The starting design is an antibody Fv set against a GOLD domain-containing protein from Roseivirga. Its structures and binding outcomes, like those of every candidate, are predictions from computer-built interfaces rather than measurements.

Target: MILQSCFPKDEPSITIINNSDDIIRDVYYWPSRLDTISAQISIESGNKIQDKFNLEEVETDGSYLVSFRRGNNTDLEKVNFGYFTLGASLDRSFTLIVMSDTVLVNSK

Starting design: VH: QVQLVESGGGVVQPGRSLRLSCAASGFTFSKATMHWVRQAPGKGLEWVAVMIGPPGLTDYVDSVKGRFTISRDNSKNTLYLQMNRLRAEDTAVYYCARTGSSYSDSDSDDGDYYKIVWGQGTTVTVSS VL: DIQMTQSPSSLSASVGDRVTITCRASQGIYKFLGWYQQKPGKAPKRLIYAASSLASGVPSRFSGSGSGTEFTLTISSVQPEDFVTYYCLQDNSPDLTFGGGTKVEIK

In silico complex, binder last:
């Protein structure tokens, strides 16, 4: 029945591609303002990961966050992107391309 | 009711150290994202450090990297700022703050994603 | 880093005046902006959260508007206790960033 599914929780996808010359480590991704943070991962140069965000616990608005460190650098890089409200995501997929000196974000 | 109480401020000479504490209550401390924010005399507010919880990721404003360390003791519900090699420009009121919490045990502002809770501040003066 | 540009840095007003303060974000922050009031020697007090929602216990003469990159705090009829400093704050990112502040002075 359509009334029971009027407000389904989205599961937008994320792809993180390491196009830099170094490993990226301490990689986390999550809907901001929630405590449902991904497992810690590392992505070797030239590799990628693919996953989905879980919006089941979302009651309000937010954006998505990816954080990571490059190689032995102690600086934490943080990238905010996208938007969701009431379990609905504005975009269905995100691709983050980590370059040597920037991060490119593509969304659909 | 959510509360943050800072302590440990004082007057110190340049090059010395201080450790600030922020006693927290009324929320699940170990999962919260916590901050230190400072305000120099007659100046605006400046973010200093964050502990993103969990898993306790930390970051700092450039001017304090390598000198300040944010940490917490979950058994004491206490956030810390260890400030080493203090400089005159570190003179400020230091506030602790909590953001990004969706949970609460009370009728207060807790559990609203948009609401930031502040402490009352503790004063650090770095003077020759 | 998301930069917040707050204007004006100061303004003069008489009791009863309408006061408008603006903040511009260097990138979209949706509605993740708060407005804070600070009296001398006190911690900042929340007035507005989520760009336009009035915090509990805050007088209705305060209102907020905007989304994305442009945000406005309005005091519809300034009262004697309102001659203090105001800040905007974004919390879309964990690196909280503040506007430079607006001091509202009695004319």
């Amino acid at each position: 029945m359509i009334l029971q599914s009027c407000f389904p929780k989205d599961e937008p996808s994320i792809t993180i591609i390491n196009n830099s010359d170094d490993i990226i480590r301490d990689v986390y991704y999550w809907p901001s303002r929630l405590d449902t943070i991904s497992a810690q991962i590392s992505i070797e140069s030239g590799n990628k990961i693919q996953d989905k965000f879980n919006l089941e616990e979302v009651e309000t608005d937010g954006s998505y966050l990816v954080s990571f460190r490059r190689g032995n650098n102690t600086d934490l890089e943080k990238v905010n992107f996208g938007y969701f409200t009431l379990g609905a995501s504005l975009d269905r997929s995100f691709t983050l391309i980590v370059m040597s000196d920037t991060v490119l974000v593509n969304s659909k | 009711q959510v509360q943050l109480v800072e302590s440990g401020g004082g007057v110190v000479q340049p090059g010395r150290s201080l450790r600030l504490s922020c006693a927290a209550s009324g929320f699940t401390f170990s999962k919260a994202t916590m901050h230190w924010v400072r305000q120099a005399p007659g100046k605006g507010l400046e973010w200093v450090a964050v502990m993103i919880g969990p898993p306790g990721l930390t970051d700092y404003v450039d001017s304090v990297k390598g000198r300040f360390t944010i940490s917490r003791d979950n058994s004491k519900n206490t956030l810390y700022l260890q400030m080493n090699r203090l400089r005159a420009e570190d003179t400020a009121v230091y506030y602790c703050a909590r953001t990004g919490s969706s949970y609460s045990d009370s009728d207060s502002d807790d559990g609203d994603y948009y609401k930031i809770v502040w402490g009352q501040g503790t004063t650090v003066t770095v003077s020759s | 880093d998301i930069q917040m540009t707050q204007s004006p840095s100061s303004l003069s007003a008489s009791v009863g005046d309408r006061v408008t303060i603006t903040c511009r974000a260097s990138q979209g922050i949706y509605k993740f902006l708060g407005w804070y009031q600070q009296k001398p020697g006190k911690a900042p007090k929340r007035l507005i959260y989520a760009a336009s929602s009035l915090a509990s216990g805050v007088p209705s003469r305060f209102s907020g508007s905007g989304s994305g990159t442009e945000f406005t705090l309005t005091i519809s009829s300034v009262q004697p206790e309102d001659f203090v400093t105001y800040y905007c704050l974004q919390d879309n990112s964990p690196d909280l960033t503040f506007g430079g502040g607006t001091k509202v002075e009695i004319k």

Antibody residues carry H: or L: for the heavy or light chain, numbered sequentially along each; target residues have no prefix. CDR-H2 rests against Y28, W30 and I37, while CDR-H3 meets two target loops, around R33 and T60. The light chain reaches R33, D61, K78 and Y83.

## Candidate 1: H:55 and H:100

Changing P to I at position H:55 and G to N at position H:100 leaves predicted binding about the same. Isoleucine covers Y28 and I37 as proline did, and H:100 still only grazes the target. The starting design remains the running best.

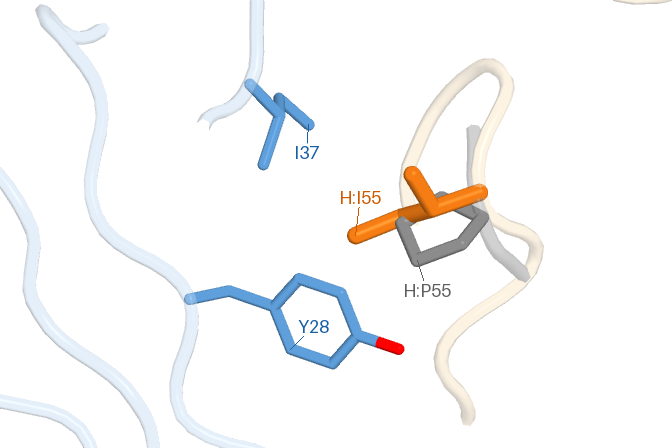
P to I at position H:55 beside Y28 and I37, with the old side chain gray, the new orange and target residues blue. In every panel, a dashed line is a polar contact in that particular model; the description keeps to bonds found in a majority of the models.

## Candidate 2: L:93

S to P at position L:93 comes out ahead in the prediction. Serine only brushed N80, whereas proline lies against R33. Its ring restricts the backbone and may steady CDR-L3 in a suitable shape. The change is kept.

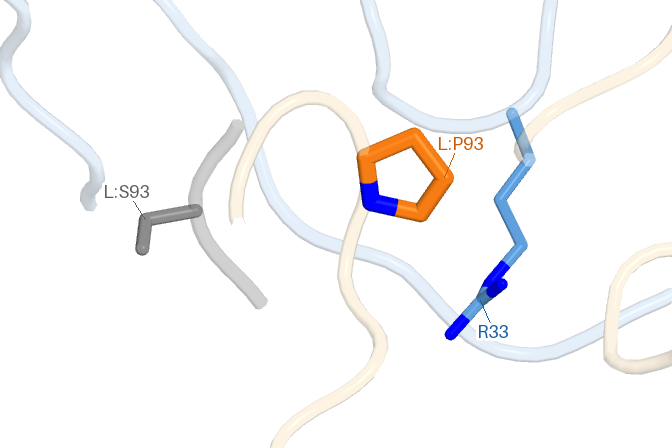
S to P at position L:93 near R33, with the old binder overlaid on the new pose.

## Candidate 3: H:55 and L:93

P to A at position H:55 with P to S at position L:93 gives a predicted loss. Alanine lets go of Y28 and I37, and serine gives up R33. Undoing the previous gain could explain this without implicating alanine. Neither change is kept.

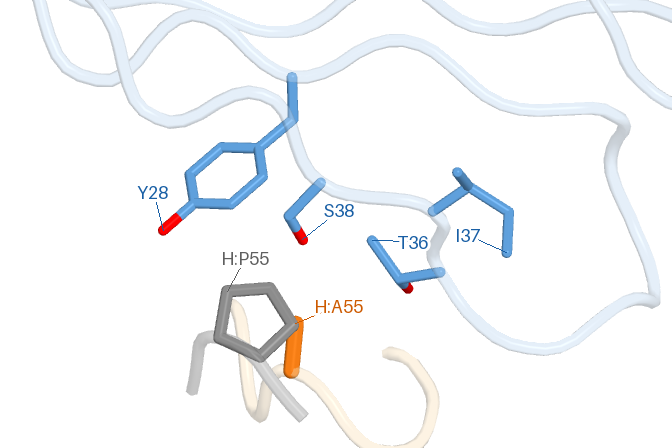
P to A at position H:55 near Y28, T36, I37 and S38.

## Candidate 4: L:91 and L:95

D to S at position L:91 and D to G at position L:95 are together predicted to destabilize the complex severely. H-bonds previously linked the L:D91 backbone to R33 and L:D95 to N80. The rejected candidate cannot be placed reliably, so lost negative charge near R33 and K78 is only a possible cause.

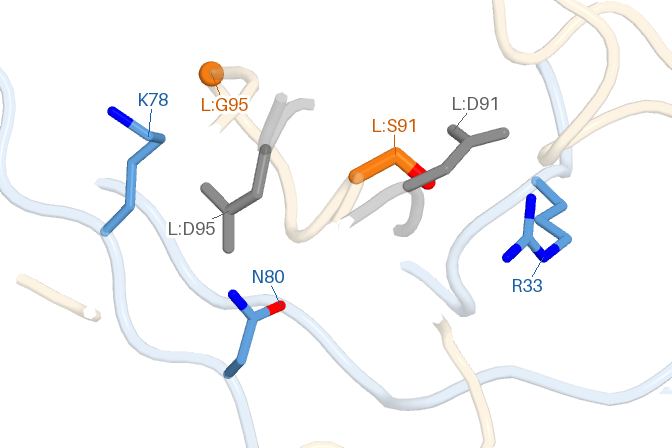
D to S at position L:91 and D to G at position L:95, overlaid on the earlier pose near R33, K78 and N80.

## Candidate 5: H:113 and L:92

With Y to F at position H:113 and N to T at position L:92, the predicted effect is negative. Phenylalanine preserves tyrosine's contacts, but threonine trades H-bonds to S32 and S63 for contact with N80. That makes L:92 the likelier cause, though both changes are dropped.

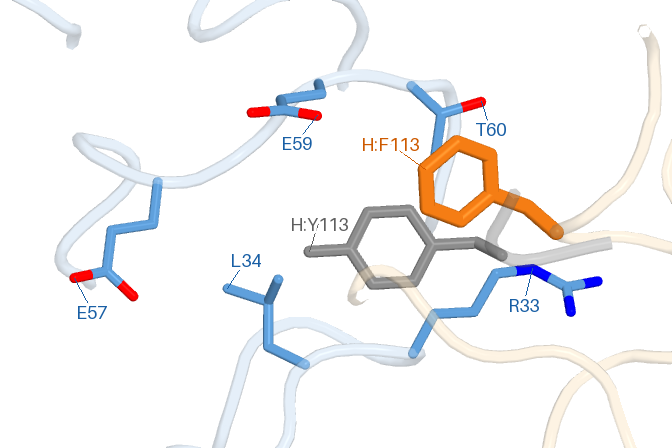
Y to F at position H:113 near R33, E59 and T60.

## Candidate 6: H:55 and H:102

P to A at position H:55 plus S to G at position H:102 brings a predicted gain. Alanine still touches Y28. Where serine skimmed R33, glycine forms backbone-to-backbone H-bonds with R33 and E59, and H:S104 pairs similarly with E57. Glycine's flexibility may let the backbones align. Both changes carry forward.

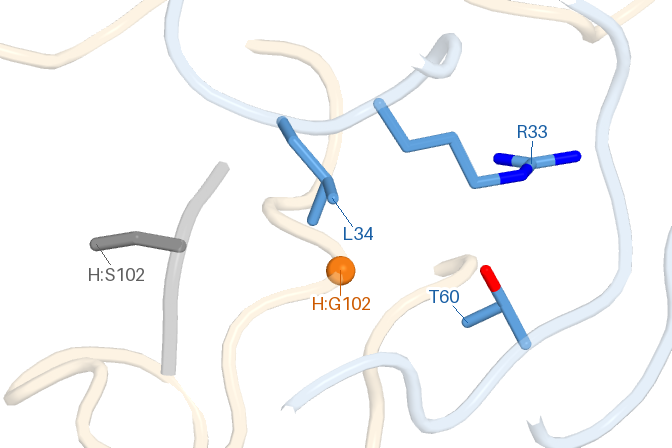
S to G at position H:102 near R33, L34 and T60, with the old binder overlaid on the new pose.

## Candidate 7: H:102

After G to V at position H:102, the antibody is predicted to bind more weakly. Valine keeps the R33 backbone bond and leans on R33 and L34, but the E59 bond disappears, as does the link from H:S104 to E57. The side chain probably obstructs that pairing, and glycine stays.

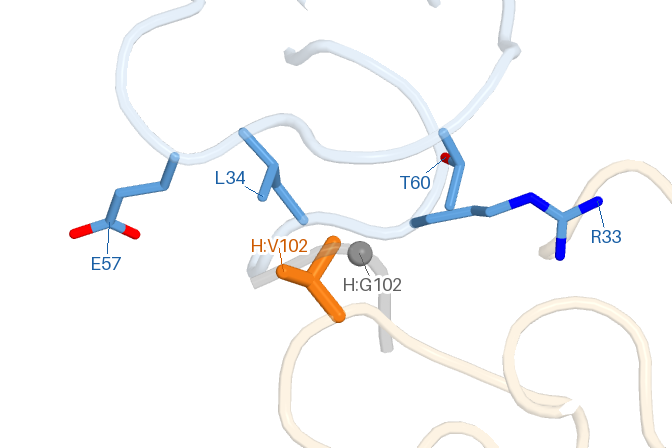
G to V at position H:102 near R33, L34, E57 and T60.

## Candidate 8: H:57, H:114 and L:95

Combining L to R at position H:57, Y to F at position H:114 and D to R at position L:95 produces a large predicted loss. No dependable pose emerges to explain it. The changes put charge where leucine met Y28 and W30, remove a hydroxyl beside D61 and reverse a charge beside N80. Any could contribute, and none is kept.

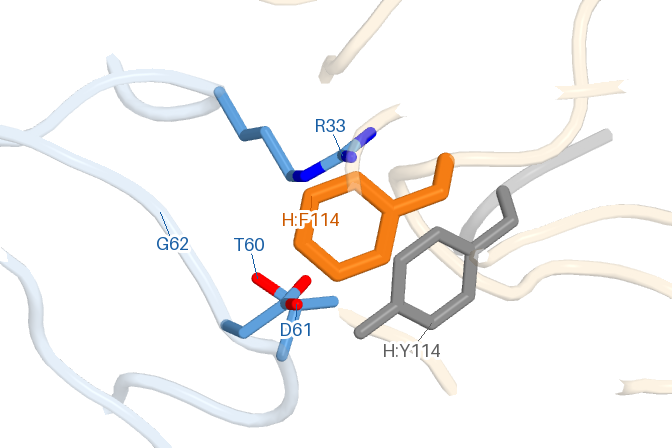
Y to F at position H:114, overlaid on the earlier pose near R33, T60 and D61.

## Candidate 9: H:114 and L:94

Y to W at position H:114 with P to G at position L:94 comes out far behind in the prediction. Tryptophan touches D61 without tyrosine's H-bonds and loses R33 and T60. Glycine gives up proline's nonpolar contact with W30 and L65. Either loss could matter, and the running best stands.

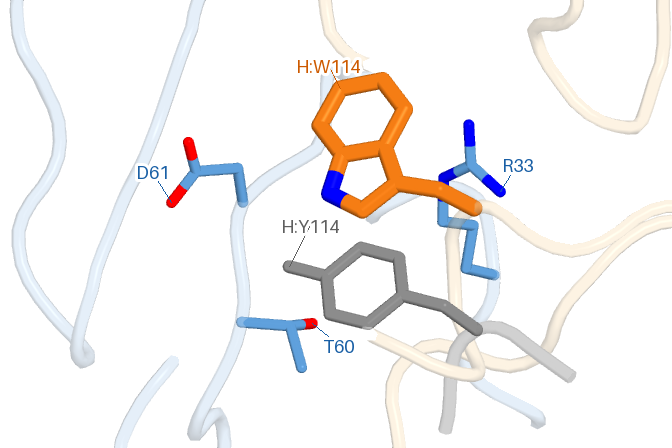
Y to W at position H:114 near R33, T60 and D61.

## Candidate 10: H:102 and H:115

The predicted effect of G to S at position H:102 with K to T at position H:115 is negative. Serine engages R33 but, like valine, lacks the E59 backbone bond. Neither residue at H:115 makes lasting target contact, so suspicion falls on H:102. Both changes are discarded.

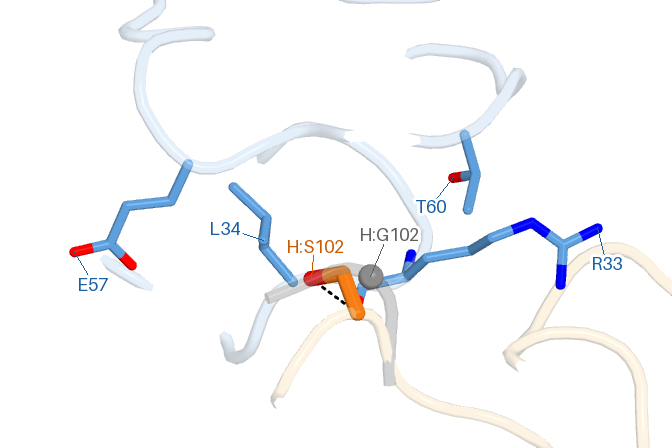
G to S at position H:102 near R33, L34, E57 and T60.

## Candidate 11: H:54 and H:57

Together, P to S at position H:54 and L to I at position H:57 are predicted to stabilize the complex. Proline merely rested on D35; serine, offering an amide hydrogen and a hydroxyl, H-bonds to its backbone. Isoleucine retains Y28 and W30 and adds the hydrophobic I37 and L76. Both join the running best, although H:Y114 loses some contact.

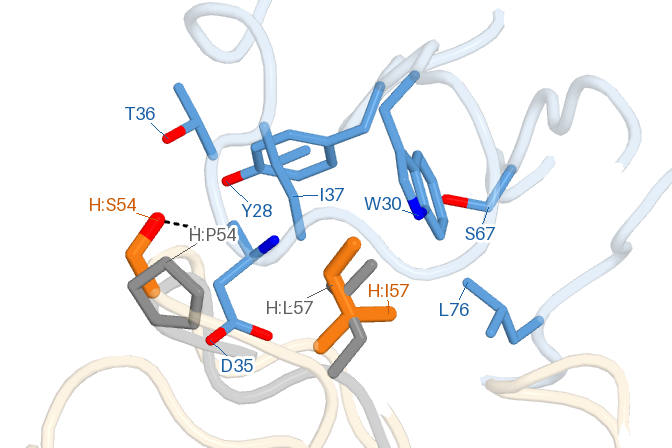
P to S at position H:54 and L to I at position H:57 near Y28, W30, D35, I37 and L76.

## Candidate 12: H:32, H:104 and L:32

A to K at position H:32, S to T at position H:104 and F to N at position L:32 jointly come out behind in the prediction. Lysine gains a salt bridge to D35, and threonine an H-bond to E59. Asparagine, however, abandons phenylalanine's contacts with D61, G62 and Y83, which may outweigh those additions. The set is dropped.

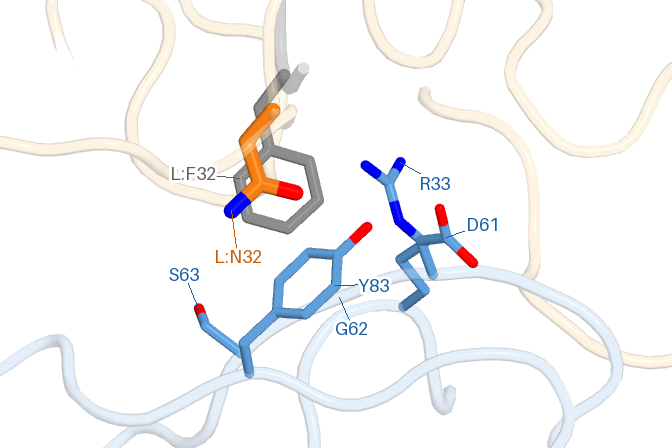
F to N at position L:32 near R33, D61, G62 and Y83.

## Candidate 13: L:32

F to P at position L:32 gives a predicted loss. Proline also leaves D61, G62 and Y83, and new salt bridges elsewhere do not compensate. This single change suggests that the broad aromatic ring matters, and phenylalanine stays.

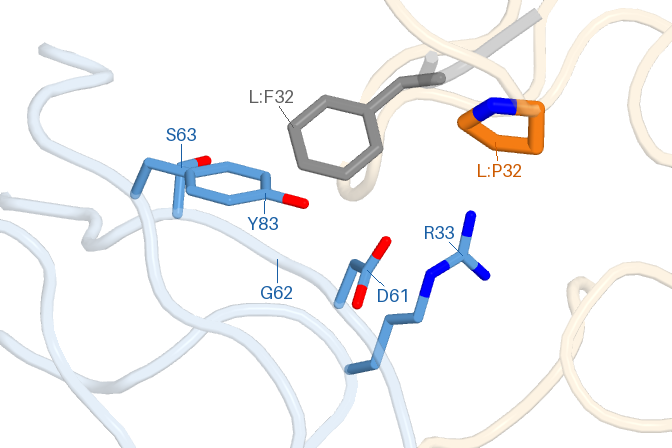
F to P at position L:32 near R33, D61, G62 and Y83.

## Candidate 14: H:32, H:103 and H:104

With A to K at position H:32, Y to G at position H:103 and S to T at position H:104, the antibody is predicted to bind more tightly. Lysine forms a salt bridge with D35, which alanine hardly reached. Threonine bonds to E57 and touches E59, where serine had no stable contact. Glycine surrenders tyrosine's contact with D35, perhaps making room for H:D105, which now engages L34, D35 and T36. All are kept, though their separate contributions are unresolved.

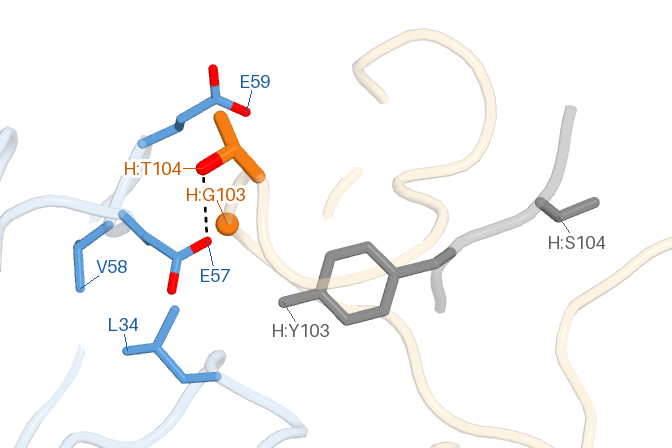
Y to G at position H:103 and S to T at position H:104 near L34, E57 and E59, with the old binder overlaid on the new pose.

## Candidate 15: H:103 and H:113

G to N at position H:103 with Y to I at position H:113 is predicted to destabilize the complex. Asparagine settles against L34 and D35, but H:T104 loses its E57 bonds. Isoleucine keeps T60 while losing tyrosine's hold on E59. A looser grip on this acidic loop may be responsible, and neither change is kept.

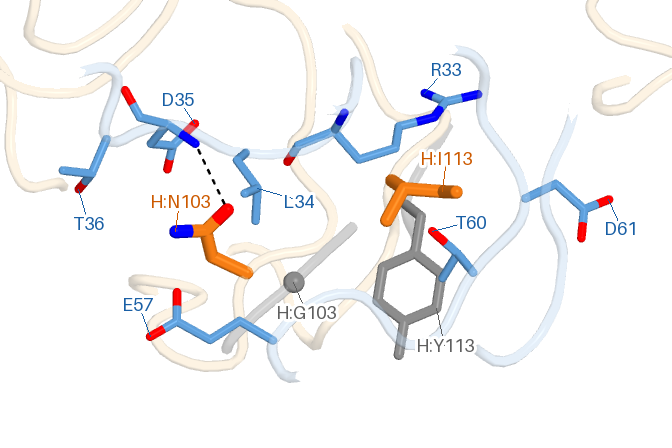
G to N at position H:103 and Y to I at position H:113 near L34, D35, E57 and T60.

## Candidate 16: H:106 and L:30

S to T at position H:106 with Y to W at position L:30 comes out about level in the prediction. Threonine touches D35 without serine's H-bond, while tryptophan keeps Y83 and exchanges G82 for L90. The running best is unchanged.

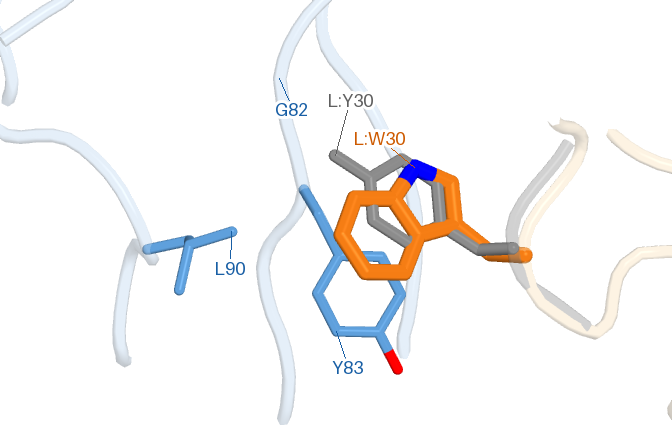
Y to W at position L:30 near G82, Y83 and L90.

## What this target wants

The overall best is candidate 14, predicted to bind far more tightly than the start, with a confidently modelled interface. Its new residues are H:K32, H:S54, H:A55, H:I57, H:G102, H:G103, H:T104 and L:P93.

Final design: VH: QVQLVESGGGVVQPGRSLRLSCAASGFTFSKKTMHWVRQAPGKGLEWVAVMIGSAGITDYVDSVKGRFTISRDNSKNTLYLQMNRLRAEDTAVYYCARTGSGGTDSDSDDGDYYKIVWGQGTTVTVSS VL: DIQMTQSPSSLSASVGDRVTITCRASQGIYKFLGWYQQKPGKAPKRLIYAASSLASGVPSRFSGSGSGTEFTLTISSVQPEDFVTYYCLQDNPPDLTFGGGTKVEIK

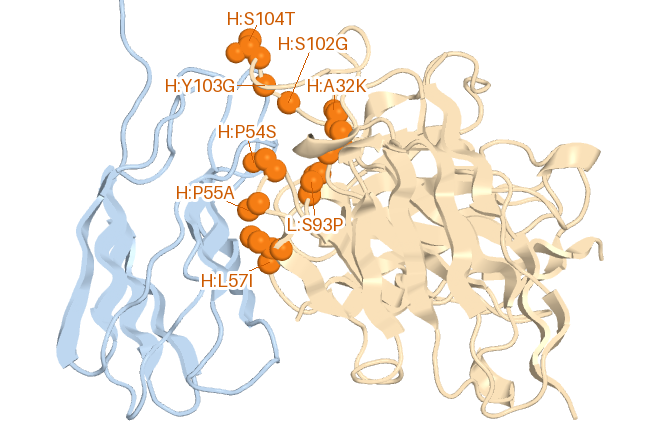
The final complex, with the target pale blue, the binder pale orange and changed side chains as orange spheres.

The predictions favor a CDR-H3 that pairs its backbone with R33, E57 and E59: glycine at H:102 and, as a set, glycine at H:103, threonine at H:104 and lysine at H:32 facing D35. In CDR-H2 they favor serine at H:54 for the D35 backbone, together with hydrophobic isoleucine at H:57 against Y28 and W30. In the light chain they favor an aromatic ring at L:32 and proline at L:93. H:55 appears more tolerant.

The predictions argue against adding a side chain at H:102 or removing the ring at L:32. Less certainly, since these changes came in combinations, they also discourage replacing the H-bonding tyrosines at H:113 and H:114, asparagine at L:92, proline at L:94 or the aspartates at L:91 and L:95.